# A nanobody against a DUF4878 domain protein

The target is a DUF4878 domain-containing protein from Bacteroidales. The site is largely helical, mixes aromatic, polar and charged side chains, and is bordered by loops.

Target sequence: MKNIASWKLILLGVMASACGGNMEKEYEQAKLTAEGFSAAFFNMDFDRAASFCAPESYPWIRFKASNITEKDLEVYNREQRLAESELDDLTFRNDSTAVAVCNLSHVLLTDSLERQATMAQEMTFRIPLIKRDGKWLVKMEGPLQSVK

Starting nanobody: QVQLVESGGGSVQAGGSLRLSCVASGDTDSIEIYGWFRQAPGKEREGVAALNTGSGSTYYADSVKGRFTVSLDNAKNTVYLQMNSLKPEDTALYYCAATVPPPGSTSLSDFKNYWGQGTQVTVSA

Predicted complex (target, then binder):
């Protein structure tokens, strides 16, 4: 049982290595980008979030940042738990575009200027991706949308 | 500094249309995003539409997609919200917003957001 690997891994390795190894590396890089971006973004580390992004995302990151109030930060700082991101789904739409769906825990909901933000235990977001210079980057085309 | 003045609000029956205008003045070349927001009594303010001035990309909340259109006339520094097929649920105070980076800033968490005073839209059944 431990060495089911003998033939099946070799066969899988041969057929997957030529094509699947490169695709597996692309998948893992896209996964890390989406998870890294969303964790940084929802922990309000916007400069780090930008490091995962194509430049077209920068105005949308700043837009999000501009909507966070001092009251929102008070709620966030009180919680003492960081938002964590886990990839739920990754769909490659073509050679250069993809969409990640990430499940975020401990997310600050900042949906009103006059109301105190609340912490959601779990929310799911769509993270659009684009491939540039061999790397998958987040390309925001608007505010991030939750998945319902 | 940016000033925003909304106009075009009013009362209309369900199924009707209104066009909101937002005239920007001041340092308008620095504006990265125009946004339309709305707030109904007893409800949270919500984003309705947004426009990226550099790319021209637009964004719409699901509740208004297909009915509302945001556009920009750069020559007049005026952003519009065309609202069609209006519903009673669209009744709200509508705000124009503009997001700019502060002069000399290198951080994306460093920003300035400007708001108009709002224009009332009332849709009767």
């Amino acid at each position: 049982m431990k060495n089911i690997a003998s033939w099946k891994l070799i066969l899988l390795g041969v057929m997957a290595s030529a094509c699947g190894g490169n695709m597996e590396k692309e998948y893992e890089q896209a996964k890390l980008t989406a998870e890294g971006f969303s964790a940084a973004f929802f922990n309000m580390d916007f400069d780090r979030a930008a490091s995962f992004c194509a430049p077209e995302s920068y105005p949308w990151i700043r837009f999000k940042a501009s909507n966070i109030t001092e009251k929102d930060l008070e709620v966030y700082n009180r919680e003492q738990r960081l938002a964590e991101s886990e990839l739920d789904d990754l769909t490659f739409r073509n050679d250069s575009t993809a969409v990640a769906v990430c499940n975020l825990s401990h997310v600050l909901l900042t949906d009103s200027l006059e109301r105190q933000a609340t912490m959601a235990q779990e929310m799911t977001f769509r993270i659009p991706l684009i491939k540039r210079d061999g790397k998958w980057l987040v390309k925001m085309e608007g505010p991030l949308q939750s998945v319902k | 500094q940016v000033q925003l003045v909304e106009s075009g609000g009013g009362s209309v029956q369900a199924g009707g249309s209104l066009r909101l205008s937002c005239v920007a003045s001041g340092d308008t070349d620095s504006i990265e995003i125009y946004g339309w927001f709305r707030q109904a009594p007893g409800k949270e303010r919500e984003g309705v539409a947004a426009l990226n001035t550099g790319s021209g990309s637009t964004y719409y909340a699901d509740s208004v997609k297909g009915r509302f259109t945001v556009s920009l006339d750069n020559a007049k520094n005026t952003v519009y919200l065309q609202m069609n097929s209006l519903k009673p649920e669209d009744t709200a105070l509508y705000y124009c917003a503009a997001t700019v980076p502060p002069p000399g800033s290198t951080s994306l968490s460093d920003f300035k957001n400007y708001w108009g005073q709002g224009t009332q839209v009332t849709v009767s059944a």

Numbering runs sequentially along each chain, not by an antibody scheme. All structures and binding outcomes here are computed, and none is measured. Each candidate is built on, and compared with, the best design so far, called the reference. The first reference is the starting nanobody, which has no reliable placement on the target.

## Candidate 1: Pro101Leu and Ser107Asp

For this double CDR3 variant, predicted affinity declines. The mutations free a proline-constrained backbone and add a negative charge, but neither variant nor reference docks convincingly, so contacts cannot explain the decline.

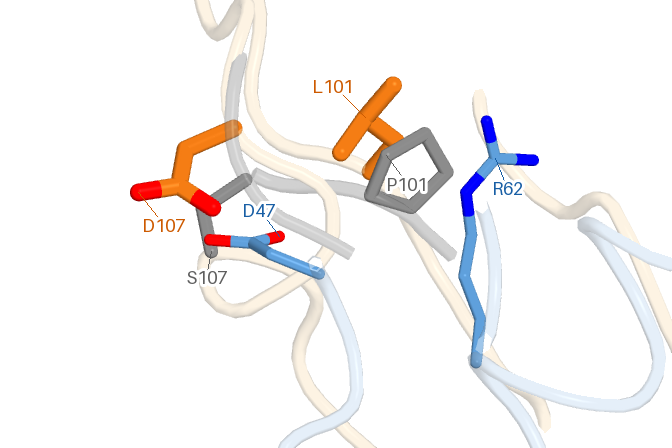
Pro101Leu and Ser107Asp with target Asp47 and Arg62; old side chains are gray, new ones orange and target residues blue. Each close-up shows one of several predicted models, with close polar atoms joined by dashes; the description keeps to bonds found in a majority of the models.

## Candidate 2: Leu108Phe and Asn113Lys

As a variant of the reference, this CDR3 pair is predicted to be a far stronger binder. A defined pose emerges. Phe108 nestles among target Phe46, Asp47, Ala50, Tyr58, Ile61 and Arg62, with a backbone hydrogen bond to Asp47. Lys113 lies against target Ser66 and hydrogen bonds to its side chain, its backbone and Asn67. Either mutation could be responsible, and both enter the new reference.

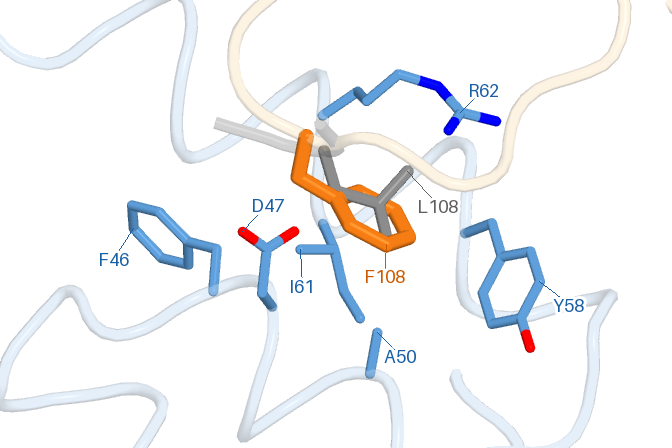
Leu108Phe with target Phe46, Asp47, Ala50, Tyr58, Ile61 and Arg62.

## Candidate 3: Ile33Val

Next to the reference, the Ile33Val variant is modelled to bind worse. Both side chains at this CDR1 position meet target Pro59, Trp60 and Phe63. Losing a methyl group may loosen the fit here, though the unchanged partners leave that uncertain.

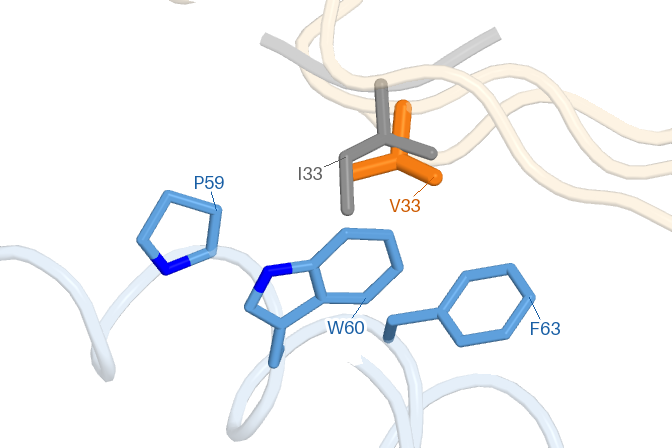
Ile33Val with target Pro59, Trp60 and Phe63.

## Candidate 4: Asp29Ser and Lys113Asn

For this variant, computed affinity declines sharply. Position 29 in CDR1 makes no lasting target contact in either form. Asn113 keeps a hydrogen bond to target Ser66 but loses the bonds to its backbone and Asn67, and framework Phe37 also leaves Asn67. Asparagine's shorter reach is the likelier cause, though it is not isolated.

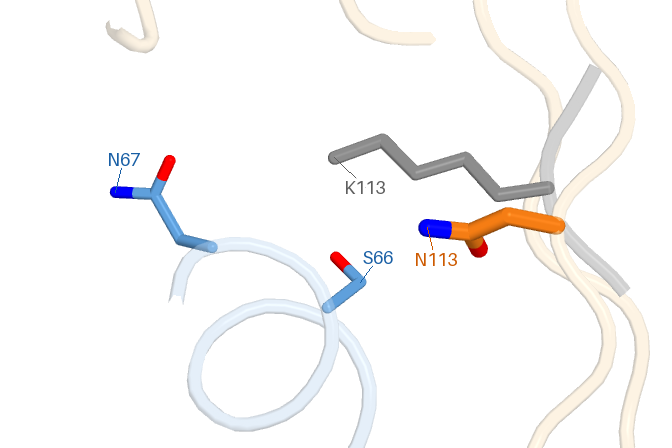
Lys113Asn with target Ser66 and Asn67.

## Candidate 5: Phe111Arg

As a variant of the reference, Phe111Arg is expected to be about as effective a binder. In CDR3, Phe111 rests against target Ala65 and Ser66. Arginine keeps Ala65, hydrogen bonds to the backbone of target Ile68 and forms a salt bridge with Glu70. These polar gains may only offset the lost ring contact, and Phe111 stays.

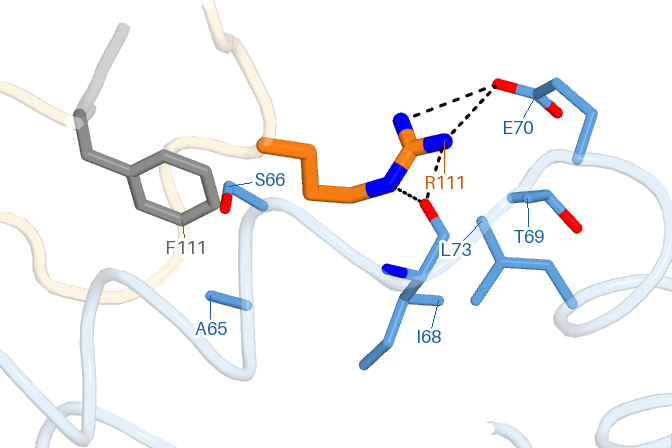
Phe111Arg, with the old binder overlaid on the new pose, near target Ala65, Ser66, Ile68 and Glu70.

## Candidate 6: Phe111Ile

Next to the reference, the Phe111Ile variant is predicted to bind about equally well. Isoleucine keeps target Ser66 and trades Ala65 for Arg62. The position seems to accept varied bulky side chains, and the reference is unchanged.

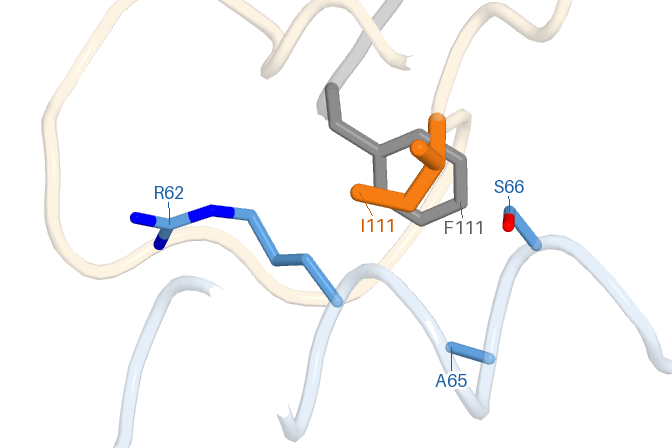
Phe111Ile with target Arg62, Ala65 and Ser66.

## Candidate 7: Lys113Glu

For the Lys113Glu variant, modelled affinity falls steeply. Glutamate only grazes target Ser66, and the hydrogen bonds to Ser66 and Asn67 vanish. A new contact between binder Tyr59 and target Trp60 does not compensate. Since a carboxylate cannot donate to a backbone carbonyl and asparagine is short, this spot probably wants a long hydrogen-bond donor.

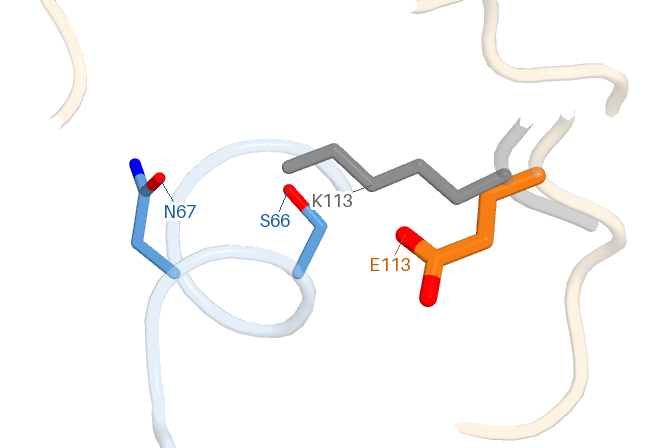
Lys113Glu with target Ser66 and Asn67.

## Candidate 8: Thr99Ser and Phe111Tyr

As a variant of the reference, this CDR3 pair is predicted to be a much weaker binder. Thr99 lightly brushes target Arg62, Phe63 and Ser66, and serine brushes only the last two. Tyr111 keeps Ser66 and trades Ala65 for Arg62. Binder Phe37 loses target Asn67, Pro101 loses Arg62, and Lys113 loses a hydrogen bond to Ser66. The interface seems to loosen broadly, through either mutation or both.

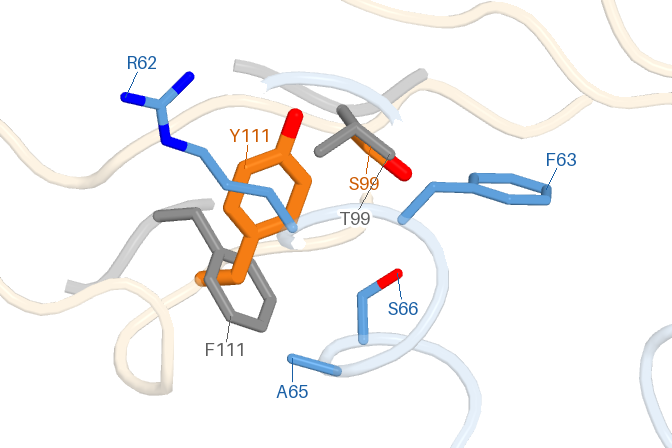
Thr99Ser and Phe111Tyr with target Arg62, Phe63, Ala65 and Ser66.

## Candidate 9: Ile33Val and Phe108Leu

Next to the reference, this variant is computed to bind better. Val33 retains target Pro59, Trp60 and Phe63. Leu108 gives up packing with Phe46, Asp47 and Arg62 but keeps Ala50, Tyr58, Ile61 and its backbone bond to Asp47. Meanwhile binder Thr99 settles against target Phe63, Ser107 hydrogen bonds to Asp47, and the Asp110 backbone bonds to Arg62.

This design differs from candidate 3 only at position 108, so leucine outdoes phenylalanine when Val33 is present, perhaps by letting CDR3 sit closer. Both mutations carry forward.

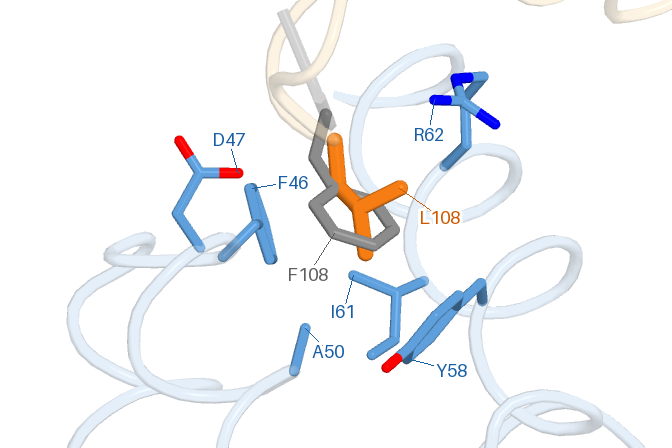
Phe108Leu with target Phe46, Asp47, Ala50, Tyr58, Ile61 and Arg62.

## Candidate 10: Thr58Ile and Asp110Phe

For this variant, predicted affinity drops a long way. Position 58 in CDR2 just skims target Glu141 either way. In CDR3, Phe110 loses the backbone hydrogen bond to target Arg62 and hardly reaches it, although binder Glu44 gains contact with target Arg115. The ring may disturb the loop's shape, but the two mutations are not separated.

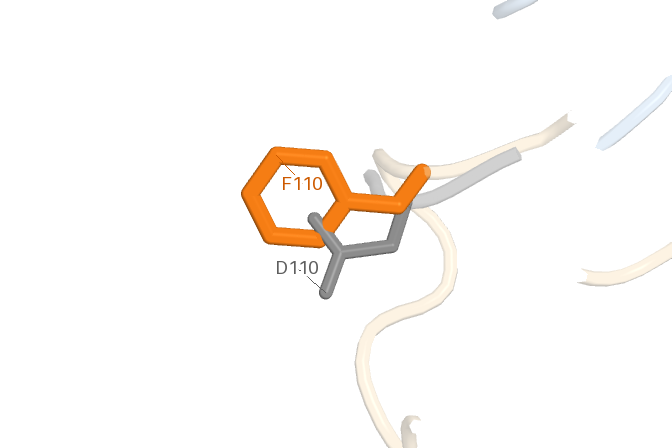
Asp110Phe, with no target residue near enough to draw.

## Candidate 11: Val33Phe and Phe111Ser

As a variant of the reference, this pair is modelled as a far weaker binder. It no longer docks reliably. Val33 had met target Pro59, Trp60 and Phe63, and Phe111 had covered Arg62, Ala65 and Ser66. Crowding the first patch, uncovering the second, or both could be responsible.

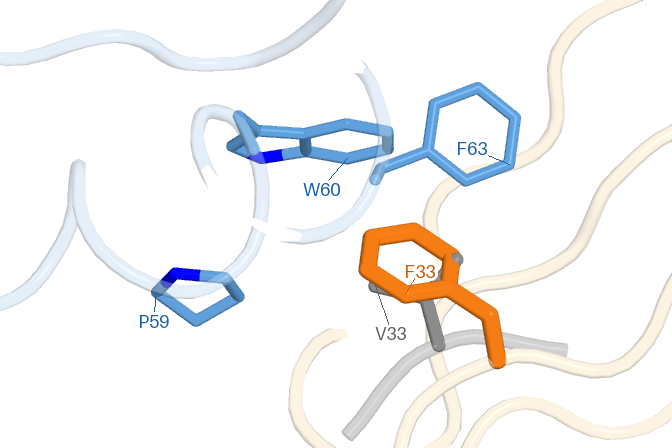
Val33Phe with target Pro59, Trp60 and Phe63.

## Candidate 12: Ser107Val and Ser109Gly

Next to the reference, this CDR3 variant is expected to bind worse. The pose shifts. Val107 meets target Ala50 and Tyr58 and makes a backbone bond to Arg62, but loses serine's hydrogen bond to Asp47. Gly109 gives up faint contacts with Phe46 and Asp47. Binder Pro102 and Leu108 gain packing, while Thr99 loses target Arg62, Phe63 and Ser66, apparently a poor exchange.

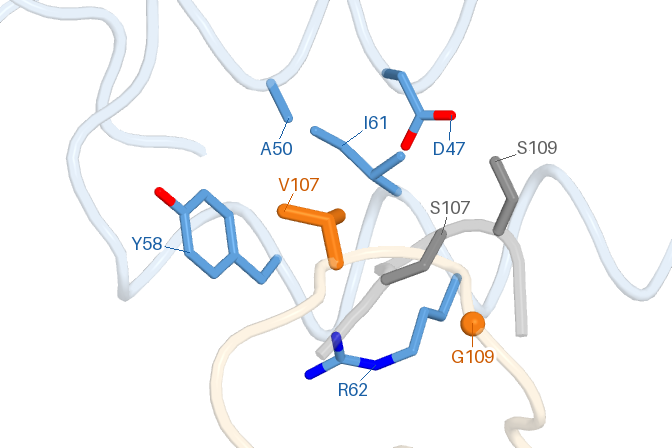
Ser107Val and Ser109Gly, with the old binder overlaid on the new pose, near target Asp47, Ala50, Tyr58 and Arg62.

## Candidate 13: Thr99Val

For the Thr99Val variant, computed affinity improves. Valine has threonine's shape, with a methyl replacing the hydroxyl. It keeps target Arg62 and Phe63 and presses against Ser66 instead of hydrogen bonding to it. Binder Lys113 also loses one bond to Ser66, so nonpolar packing beside Phe63 seems worth more than those bonds. This becomes the reference.

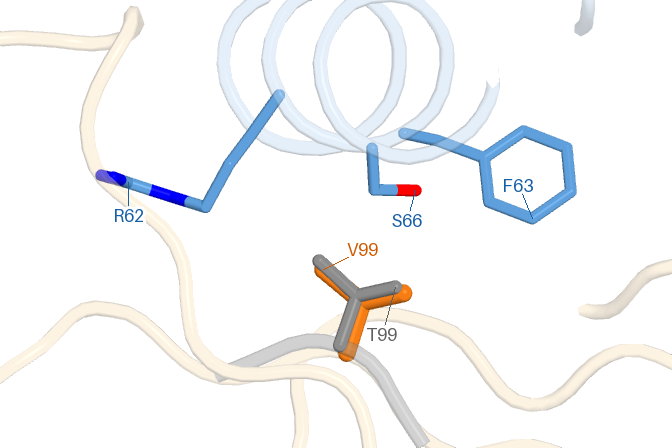
Thr99Val with target Arg62, Phe63 and Ser66.

## Candidate 14: Glu32Leu and Tyr59Trp

As a variant of the reference, this pair is predicted to be a much weaker binder. In CDR1, Glu32 lies against target Pro59 and forms a salt bridge with Arg62, whereas leucine scarcely reaches either. In CDR2, Trp59 keeps tyrosine's contact with target Pro143. Binder Leu108 gains Arg62, but Phe111 loses it and Val33 loses Trp60. The broken salt bridge is a plausible cause, though tryptophan's bulk may contribute.

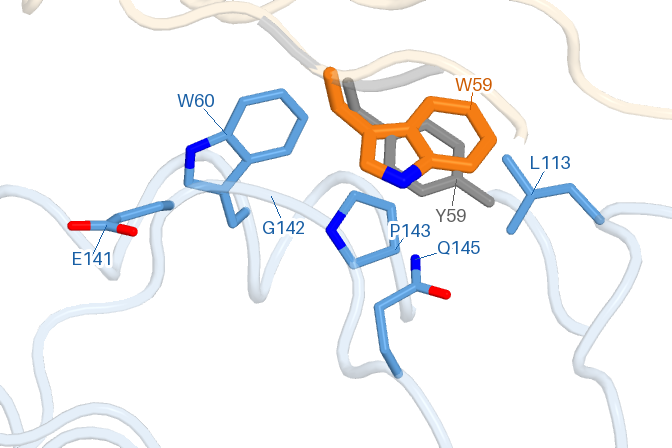
Tyr59Trp with target Trp60, Leu113, Glu141 and Pro143.

## Candidate 15: Val33Pro

Next to the reference, the Val33Pro variant is modelled to bind far worse. Valine's seat on target Pro59, Trp60 and Phe63 gives way to an undefined pose. Proline restricts the backbone and removes an amide hydrogen, which may distort CDR1.

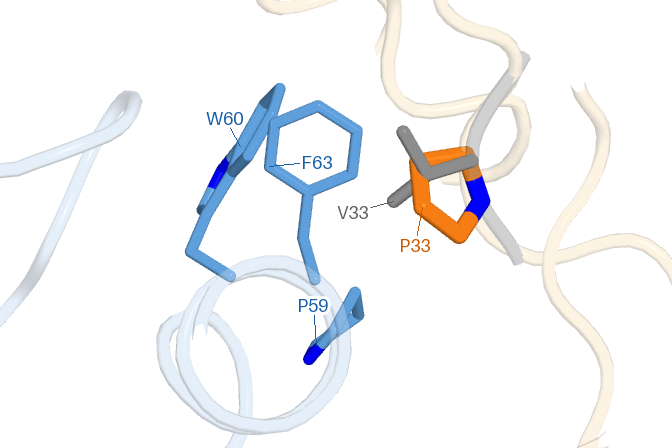
Val33Pro with target Pro59, Trp60 and Phe63.

## Candidate 16: Glu32Asp and Val33Ile

For this variant, predicted affinity declines. Asp32 preserves target Pro59 and the Arg62 salt bridge, and Ile33 keeps valine's partners. Binder Tyr59 gains target Trp60, but Val99 loses Phe63. The shorter acid or larger hydrophobe may subtly reseat the binder. Given candidate 3, the choice between valine and isoleucine may depend on context.

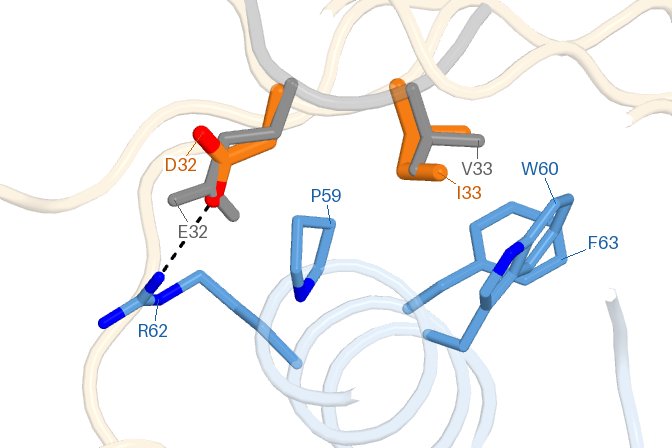
Glu32Asp and Val33Ile with target Pro59, Trp60, Arg62 and Phe63.

## Candidate 17: Tyr59Phe

As a variant of the reference, Tyr59Phe is computed to be about as effective a binder. The ring stays against target Pro143 and adds target Leu113. The hydroxyl appears dispensable, and the reference keeps Tyr59.

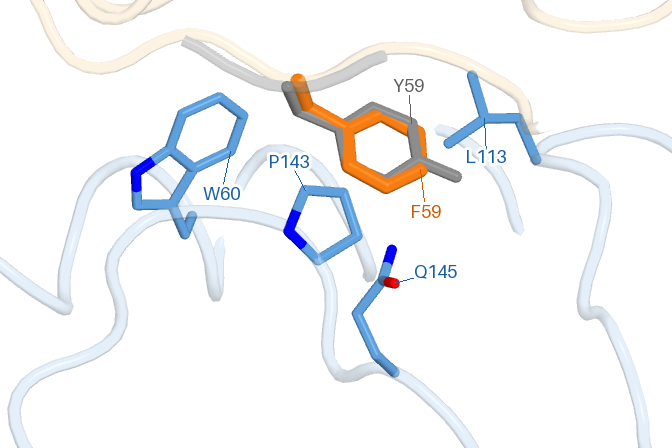
Tyr59Phe with target Trp60, Leu113, Pro143 and Gln145.

## What the target wants

The best design is candidate 13, carrying Ile33Val, Thr99Val and Asn113Lys. It has a confidently modelled interface and is predicted to bind far better than the start.

Final nanobody: QVQLVESGGGSVQAGGSLRLSCVASGDTDSIEVYGWFRQAPGKEREGVAALNTGSGSTYYADSVKGRFTVSLDNAKNTVYLQMNSLKPEDTALYYCAAVVPPPGSTSLSDFKKYWGQGTQVTVSA

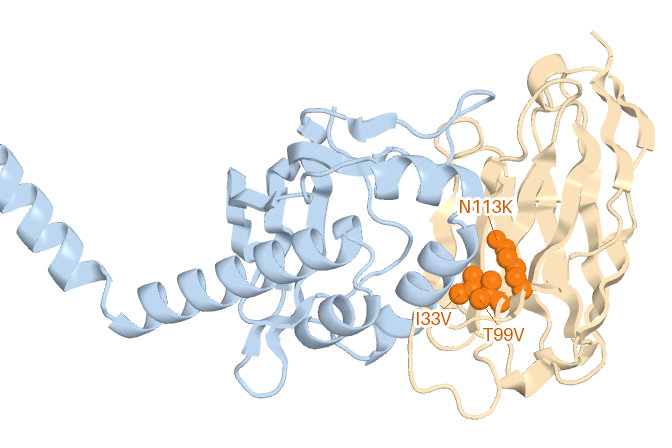
The final complex, with the target pale blue, the binder pale orange and side chains differing from the start as orange spheres.

The predictions favor compact nonpolar side chains around target Pro59, Trp60 and Phe63, supplied by binder Val33 and Val99 with support from Phe37, Ala50 and Asn52. They favor a long donor, Lys113, at target Ser66 and Asn67, and Leu108 against target Ala50, Tyr58 and Ile61.

The favored design also meets target Arg62 with acidic Glu32 and the backbones of Ser107 and Asp110, and hydrogen bonds to target Asp47 through Ser107 and the Leu108 backbone. Binder position 111 tolerates phenylalanine, isoleucine or arginine, and position 59 tyrosine or phenylalanine.

The predictions argue most clearly against proline at binder position 33 and glutamate at 113. Paired mutations also caution against phenylalanine at 33 or 110, leucine at 32, asparagine at 113, and serine at 99 or 111, though their individual effects remain unresolved.